Scientist: The target is the ChuX/HutX family heme-like substrate-binding protein from the Burkholderia cepacia complex.

Target sequence: MAALRRDFTTLRTERKLRHRDAAATLGVSEGEALAAFVGEHVVRLDARFVELYEAIPLLGTVMTLTRNEAAVHEKIGQFEKMSHDGQVGLALGSAIDLRIFYGKWASAFAVREASEQGGERKSLQFFDAQGTAITKLY

Starting nanobody, numbered sequentially: QVQLVESGGGLVQAGGSLRLSCAASGSISDSNNLGWYRQAPGKQRELVAAIIGGIIPAYADSVKGRFTLSRDNAKNTVYLQMNSLKPEDTAVYYCNVLPSGLYWGQGTQVTVSS

A model of the two together, with the target as the first chain:
């Protein structure tokens, strides 16, 4: 735990690697790397994803990010209307339309990071059972 | 199980300010999502402000810029600072966990006169 935190921090600060790339360099998943900082700048949220997403519209304008090795999708906007049927969610809006299958989701974190210009950057980050990022909200 | 008690309501003129308190009888951890709800007469209870994971504040559009959440973990208390109050803010205000817990307290009445 302490060694992982130290090595990860070094890669982020000294080699300027992004979170995903630093995790890959250390041979751990993104979720695993983030979990190492729970109790510092990371808070693990209860795995009650439907209920959490019911509150997401109150965040106002966010950047929603979904990414894998082959593509990055980023969209700035507000979640306007959420509806749910069991573990399936539907976000309908002028900017953001998503169909969400929460059955694949395993963990969620609230993250507070220092920005280079001062102040804090906050995000919600969601991962599957293998620790692979599903989506993030900035 | 967390017990939550609201206080700080009252009668205030439009444009005035009030500070609501939500005192918890258990530990408010960073993993708990706390929210303020309000219910005006004849209307459904609505979520107006929340702090997600103790870190991320969220506000309904109708209160954004006027209401501010803060948290004092040493006192197990979450505050809602309400500025620039309007008559349409008149309601009983409740705090609860997110998603809302099974039980609601009595709330605290906020009345804004024109």
């Amino acid at each position: 735990m302490a060694a992982l935190r130290r090595d990860f921090t070094t890669l982020r600060t000294e080699r300027k690697l992004r979170h995903r790339d630093a995790a890959a360099t250390l041979g751990v998943s993104e979720g695993e790397a983030l979990a190492a900082f729970v109790g510092e700048h990371v808070v693990r949220l209860d795995a009650r994803f439907v209920e959490l997403y019911e509150a997401i519209p109150l965040l106002g304008t966010v950047m929603t990010l979904t990414r894998n090795e082959a593509a990055v999708h980023e969209k700035i906007g507000q979640f306007e209307k959420m509806s749910h049927d069991g573990q399936v969610g539907l976000a309908l809006g002028s900017a953001i339309d998503l169909r969400i299958f929460y059955g694949k989701w395993a963990s969620a974190f609230a993250v507070r990071e220092a920005s280079e210009q001062g102040g804090e950057r906050k995000s919600l980050q969601f991962f599957d059972a293998q620790g692979t990022a599903i989506t993030k909200l900035y | 199980q967390v017990q939550l008690v609201e206080s700080g309501g009252g009668l205030v003129q439009a444009g005035g300010s009030l500070r609501l308190s939500c005192a918890a009888s258990g530990s408010i951890s960073d993993s708990n999502n706390l929210g303020w709800y309000r219910q005006a007469p004849g209307k459904q209870r609505e979520l107006v402000a929340a702090i997600i994971g103790g870190i991320i504040p969220a506000y309904a559009d109708s209160v954004k810029g006027r209401f501010t959440l803060s948290r004092d973990n040493a006192k197990n208390t979450v505050y809602l600072q309400m500025n620039s109050l309007k008559p349409e803010d008149t309601a009983v205000y409740y705090c609860n966990v997110l998603p809302s817990g099974l039980y609601w307290g009595q709330g605290t009445q906020v009345t804004v006169s024109s």

Colleague: All structures and binding effects here are computed predictions, not measurements.

Scientist: The binder's A58, in CDR2, rests against target L58 and L59. Is A58G likely to harm binding?

Colleague: No, it is likely beneficial, and becomes the parent sequence. Glycine only grazes those leucines, but binder I52 gains contact with target L124, and binder I56 with target L59. Losing the methyl may let the loop settle closer.

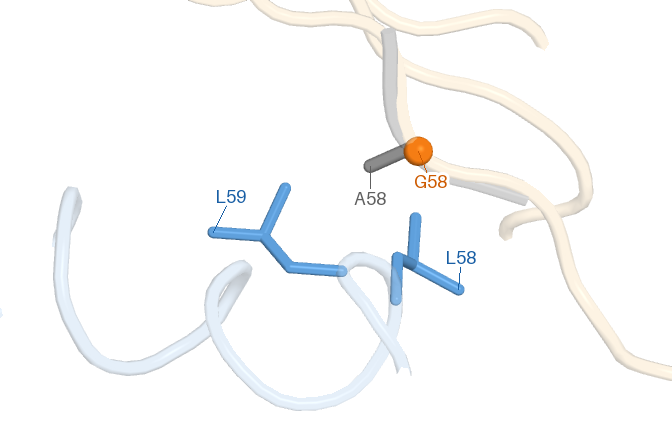
A58G beside target L58 and L59, with the old side chain gray, the new one orange and target residues blue. Only one of the repeated predictions is pictured each time, with dashes for its possible hydrogen bonds; the text counts only contacts that most of the models share.

Scientist: Binder Y59 shares a backbone hydrogen bond with target L58. Tell me plainly whether Y59W is predicted to help or harm.

Colleague: Neither, really, so the parent stays. Tryptophan keeps the bond, which uses only main-chain atoms, probably explaining why either ring serves.

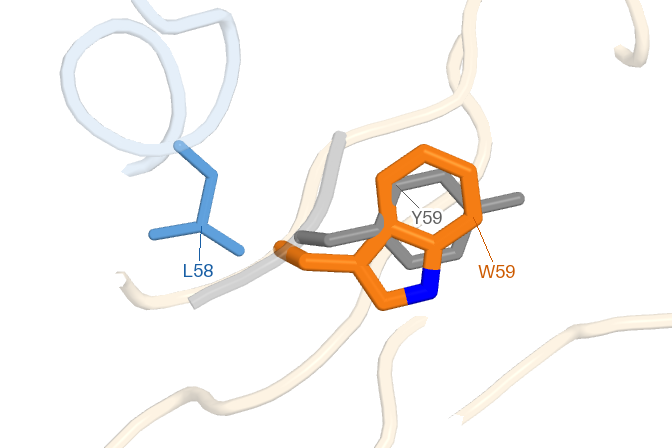
Y59W beside target L58.

Scientist: Binder I56 sits against target L59, K122 and L124. Does the I56L variant bind more tightly than the parent in the predictions?

Colleague: No, about as tightly, and it isn't kept. Leucine holds K122 and L124, while binder I52 takes over target L59 and releases L45. The hydrophobic contacts seem merely redistributed.

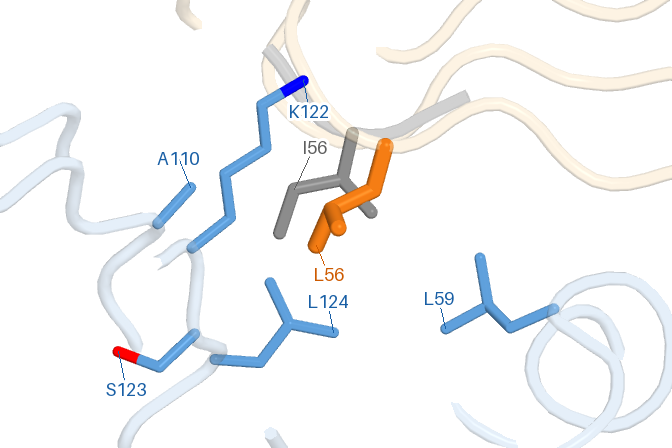
I56L with target L59, A110, K122, S123 and L124.

Scientist: Binder G58 lightly touches target L58 and L59. Is G58E likely to be harmful?

Colleague: Yes, likely very harmful, and it is dropped. No reliable binding pose emerges. Glutamate probably pushes bulk and an unpaired charge against the leucines, where even alanine does worse than glycine.

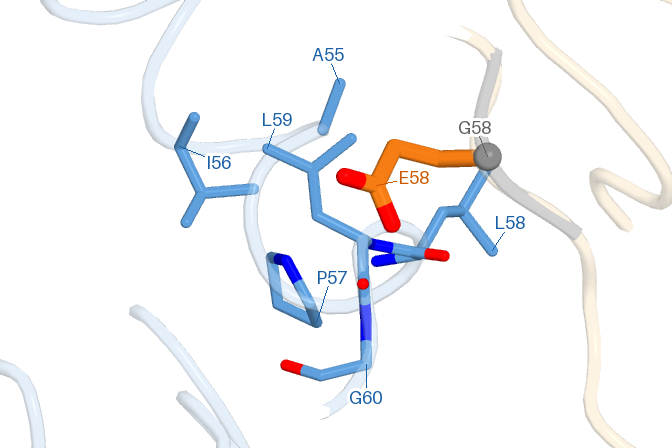
G58E laid onto the parent's pose, with target residues A55 through G60.

Scientist: Binder P57, in CDR2, brushes target L59 and K122. Should we expect P57D to help or harm?

Colleague: Neither, so proline stays. Aspartate just skims L59 and forms no predicted salt bridge with K122. This position seems to contribute little directly.

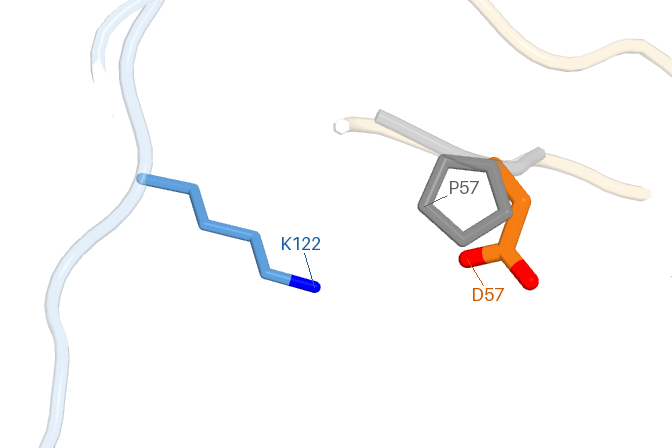
P57D near target K122.

Scientist: Binder I55 lies on target V43, A110, R112 and K122, with a backbone hydrogen bond to K122. Is the I55F variant predicted to bind more tightly?

Colleague: Yes, more tightly, making it the new parent. Phenylalanine keeps all that and adds target V111, though binder I56 loses target L59. The broad ring probably covers these strands better, including the hydrocarbon stems of arginine and lysine.

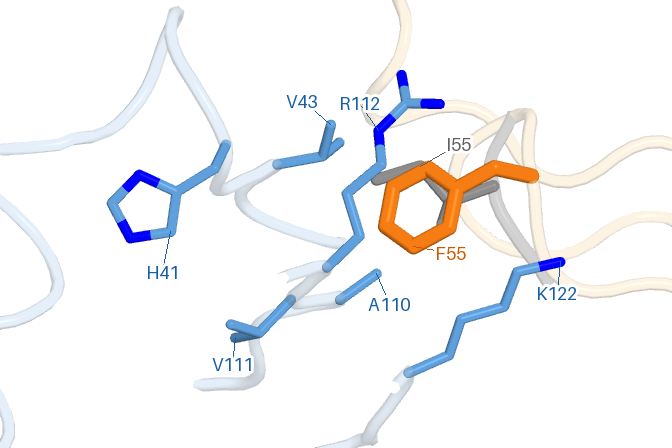
I55F with target H41, V43, A110, V111, R112 and K122.

Scientist: Binder L102, in CDR3, has no consistent contact with the target. Is L102V likely to hurt?

Colleague: No, it is likely neutral, and leucine stays. Valine makes no lasting contact either, so the swap apparently leaves the interface alone.

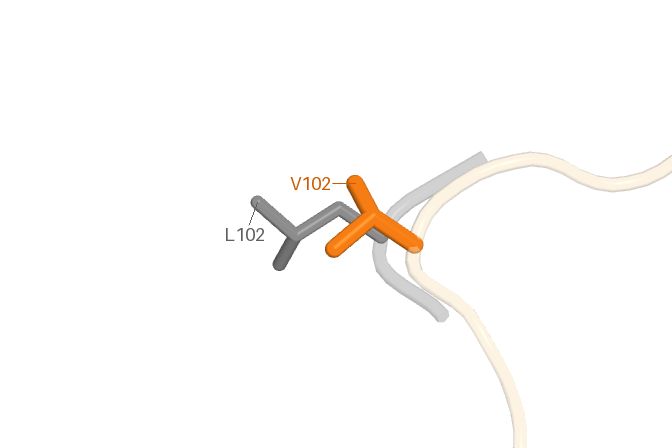
L102V, with no target residue close enough to show.

Scientist: Binder G53, in CDR2, grazes target V43, L45 and A110. Plainly, does G53D help or harm predicted binding?

Colleague: It harms it greatly and is discarded. The variant has no convincing pose. Aspartate would likely crowd this nonpolar patch and shed water without gaining a partner for its charge.

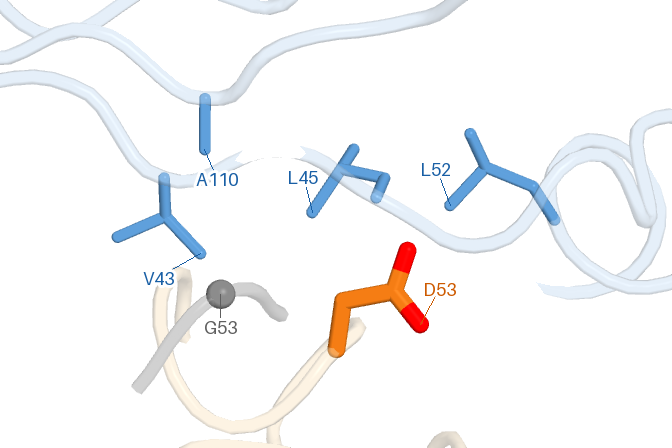
G53D with target V43, L45, L52 and A110.

Scientist: Binder N33, in CDR1, lightly touches target L45 and L52. Does N33T give tighter modelled binding than the parent?

Colleague: Yes, and it is carried forward. Threonine itself only brushes target L52, which binder I52 lets go. However, binder S31 now sits against target L45 and forms a backbone-to-backbone hydrogen bond with D46. The benefit may be indirect, through repositioning CDR1.

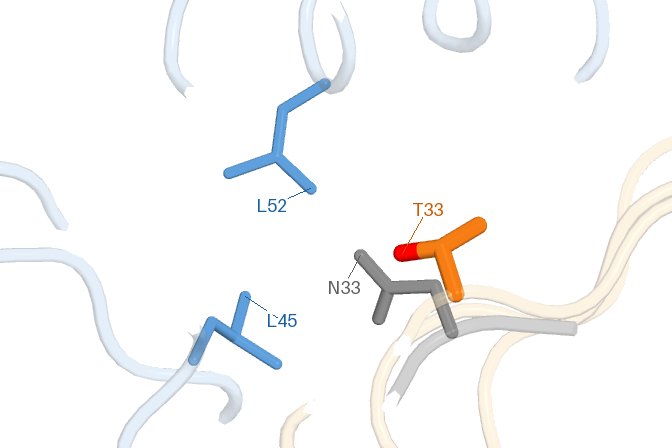
N33T beside target L45 and L52.

Scientist: Binder I52 contacts target L45 and L124, while G53 skims V43, L45 and A110. Are I52V and G53A together likely to be harmful?

Colleague: No, likely neutral, and neither is kept. Valine retains target L45 and trades L124 for L52. Alanine gains target V43 as binder F55 loses it. These exchanges may cancel, though the swaps can't be judged separately.

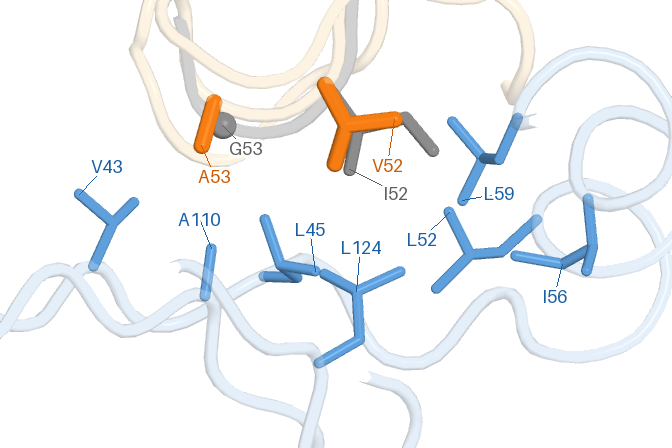
I52V and G53A with target V43, L45, L52, I56, L59, A110 and L124.

Scientist: Binder D30, in CDR1, leans on target V43. Is D30N expected to help or harm?

Colleague: Neither, really, so aspartate remains. Asparagine touches V43 and L45 only lightly. The two side chains are similar in shape, and the charge seems unimportant here.

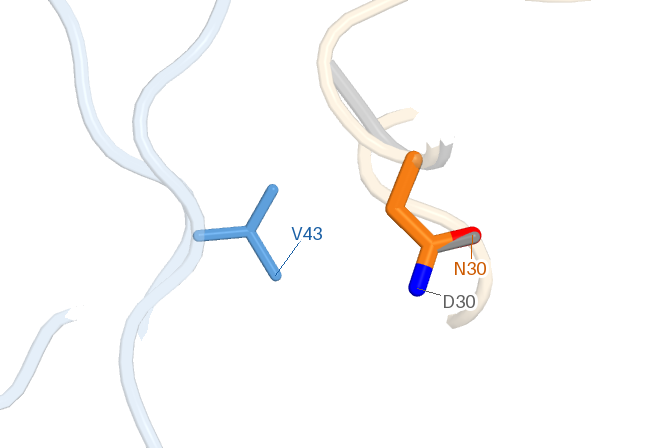
D30N beside target V43.

Scientist: Binder G53 still grazes target V43, L45 and A110. Does the G53K variant bind more tightly in the model?

Colleague: No, far less tightly, so glycine stays. Lysine lies against V43 and L45, and CDR1's contacts shift. Binder N32 gains target L52 and D46, including a hydrogen bond, but binder D30 loses V43, and S31 loses L45 and its backbone bond to D46. Since both charges fare badly, the spot probably has little tolerance for bulk or charge.

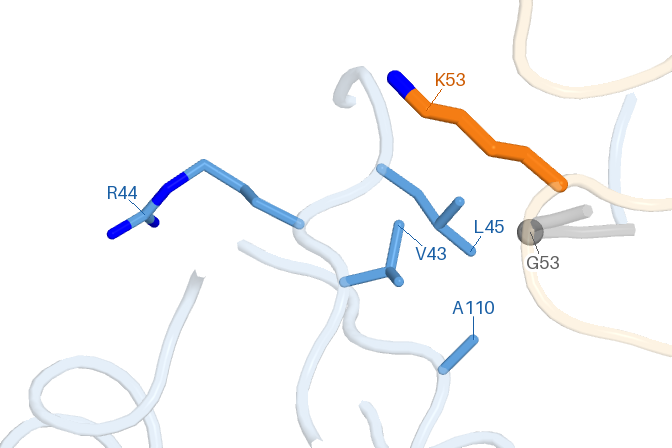
G53K with target V43, R44, L45 and A110.

Scientist: Binder D30 rests on target V43, and binder I52 on L45 and L124. Is combining D30F with I52R likely to be harmful?

Colleague: Yes, likely very harmful, and both are dropped. No dependable pose is found. Arginine among leucines is a plausible cause, but neither swap is tested alone.

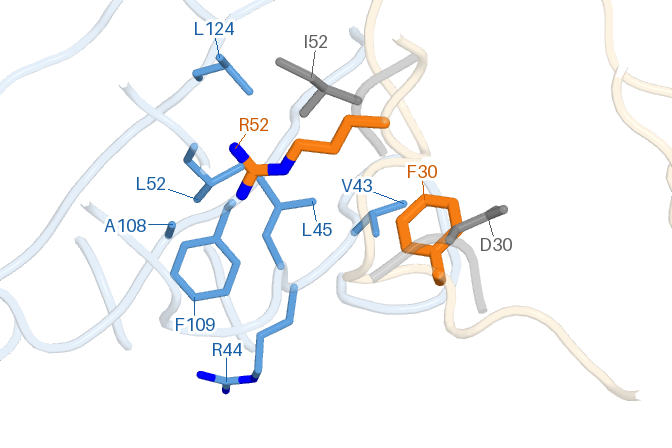
D30F and I52R laid onto the parent's pose, with target V43, R44, L45, L52, A108, F109 and L124.

Scientist: Back at binder G58, which brushes target L58 and L59, tell me whether G58Y helps or harms in the predictions.

Colleague: It harms severely, so the parent stands. Again there is no trustworthy pose. An uncharged ring fares badly just as glutamate does, suggesting that lack of room is the common problem.

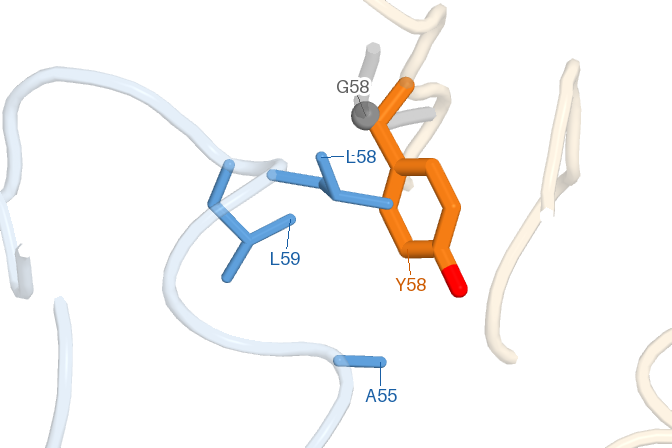
G58Y with target A55, L58 and L59.

Scientist: In CDR3, binder P99 contacts target R48 and E51, while S100 has no regular partner. Is the variant with P99R and S100G predicted to bind more tightly?

Colleague: Yes, and it becomes the parent. Arginine only skims target D46, but glycine's backbone hydrogen-bonds to D46 and R48. Binder L98 gains target R48, and binder I56 regains L59. Binder S31 loses target L45 and one hydrogen bond to D46, but gains one to R44's backbone. A more flexible CDR3 may fit the target's loop better, though neither swap can claim the credit alone.

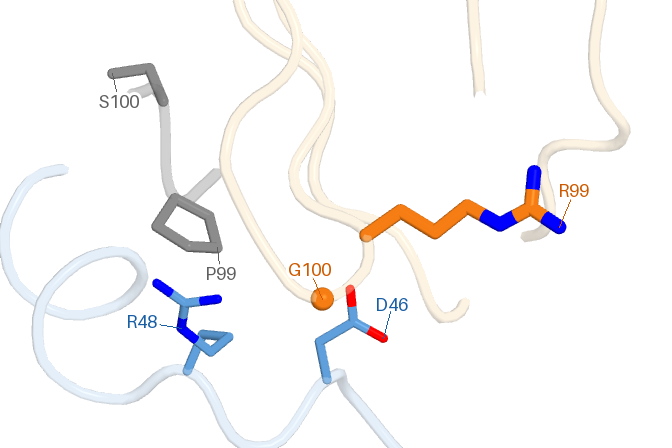
P99R and S100G with target D46 and R48, the old binder laid onto the new pose.

Scientist: Binder G53 lightly touches target V43, L45 and A110, and binder L98 lies against R48, E51 and L52. Are G53Y and L98K together likely to hurt binding?

Colleague: Yes, likely a great deal, and neither is kept. The variant has no credible pose. Tyrosine may overfill position 53, and lysine may spoil the leucine's packing, but their effects can't be separated.

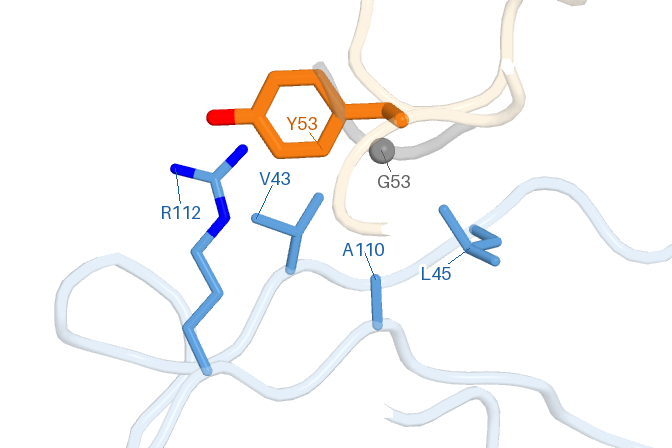
G53Y with target V43, L45, A110 and R112.

Scientist: Binder L34, in CDR1, makes no stable target contact. Is L34V expected to help or harm?

Colleague: Neither, and leucine stays. Valine doesn't engage the target either, which probably explains the lack of change.

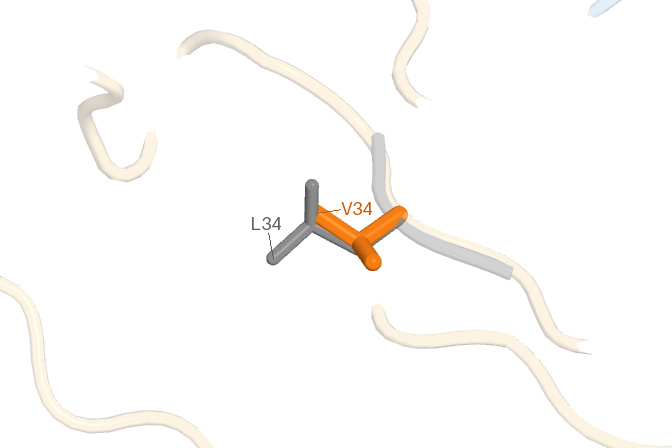
L34V, with no target residue near enough to show.

Scientist: Which design is best overall?

Colleague: The one carrying N33T, I55F, A58G, P99R and S100G. It has a confidently modelled interface and is predicted to bind far better than the start.

Its sequence: QVQLVESGGGLVQAGGSLRLSCAASGSISDSNTLGWYRQAPGKQRELVAAIIGGFIPGYADSVKGRFTLSRDNAKNTVYLQMNSLKPEDTAVYYCNVLRGGLYWGQGTQVTVSS

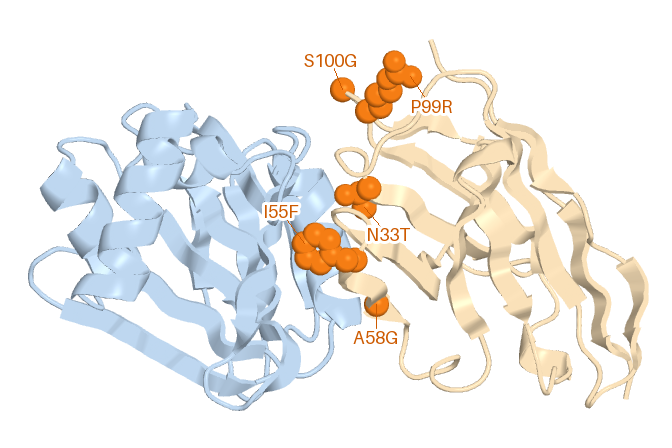
The final complex, with the target pale blue, the binder pale orange and side chains differing from the start as orange spheres.

Scientist: So what does this target want from a binder?

Colleague: The predictions favor hydrophobic packing supported by backbone hydrogen bonds. In CDR2, that means an aromatic ring at 55 over target A110, V111, R112 and K122. Aliphatic side chains suit binder 52, against target L45 and L124, and binder 56, against L59, K122 and L124. The binder's framework L47 covers target A55 and L58. In CDR3, L98 meets target R48, E51 and L52, and L102 now reaches E51.

The binder's backbone supplies hydrogen bonds from S31 to target D46, F55 to K122, Y59 to L58, and G100 to D46 and R48. Threonine is favored at binder 33, and arginine with glycine at 99 and 100, as a pair.

The predictions also favor staying small where the binder approaches nonpolar patches: glycine at 58, and glycine or perhaps alanine at 53. Avoid bulky or charged side chains at both, and be wary of charge at 52 and 98, although that evidence comes only from paired swaps.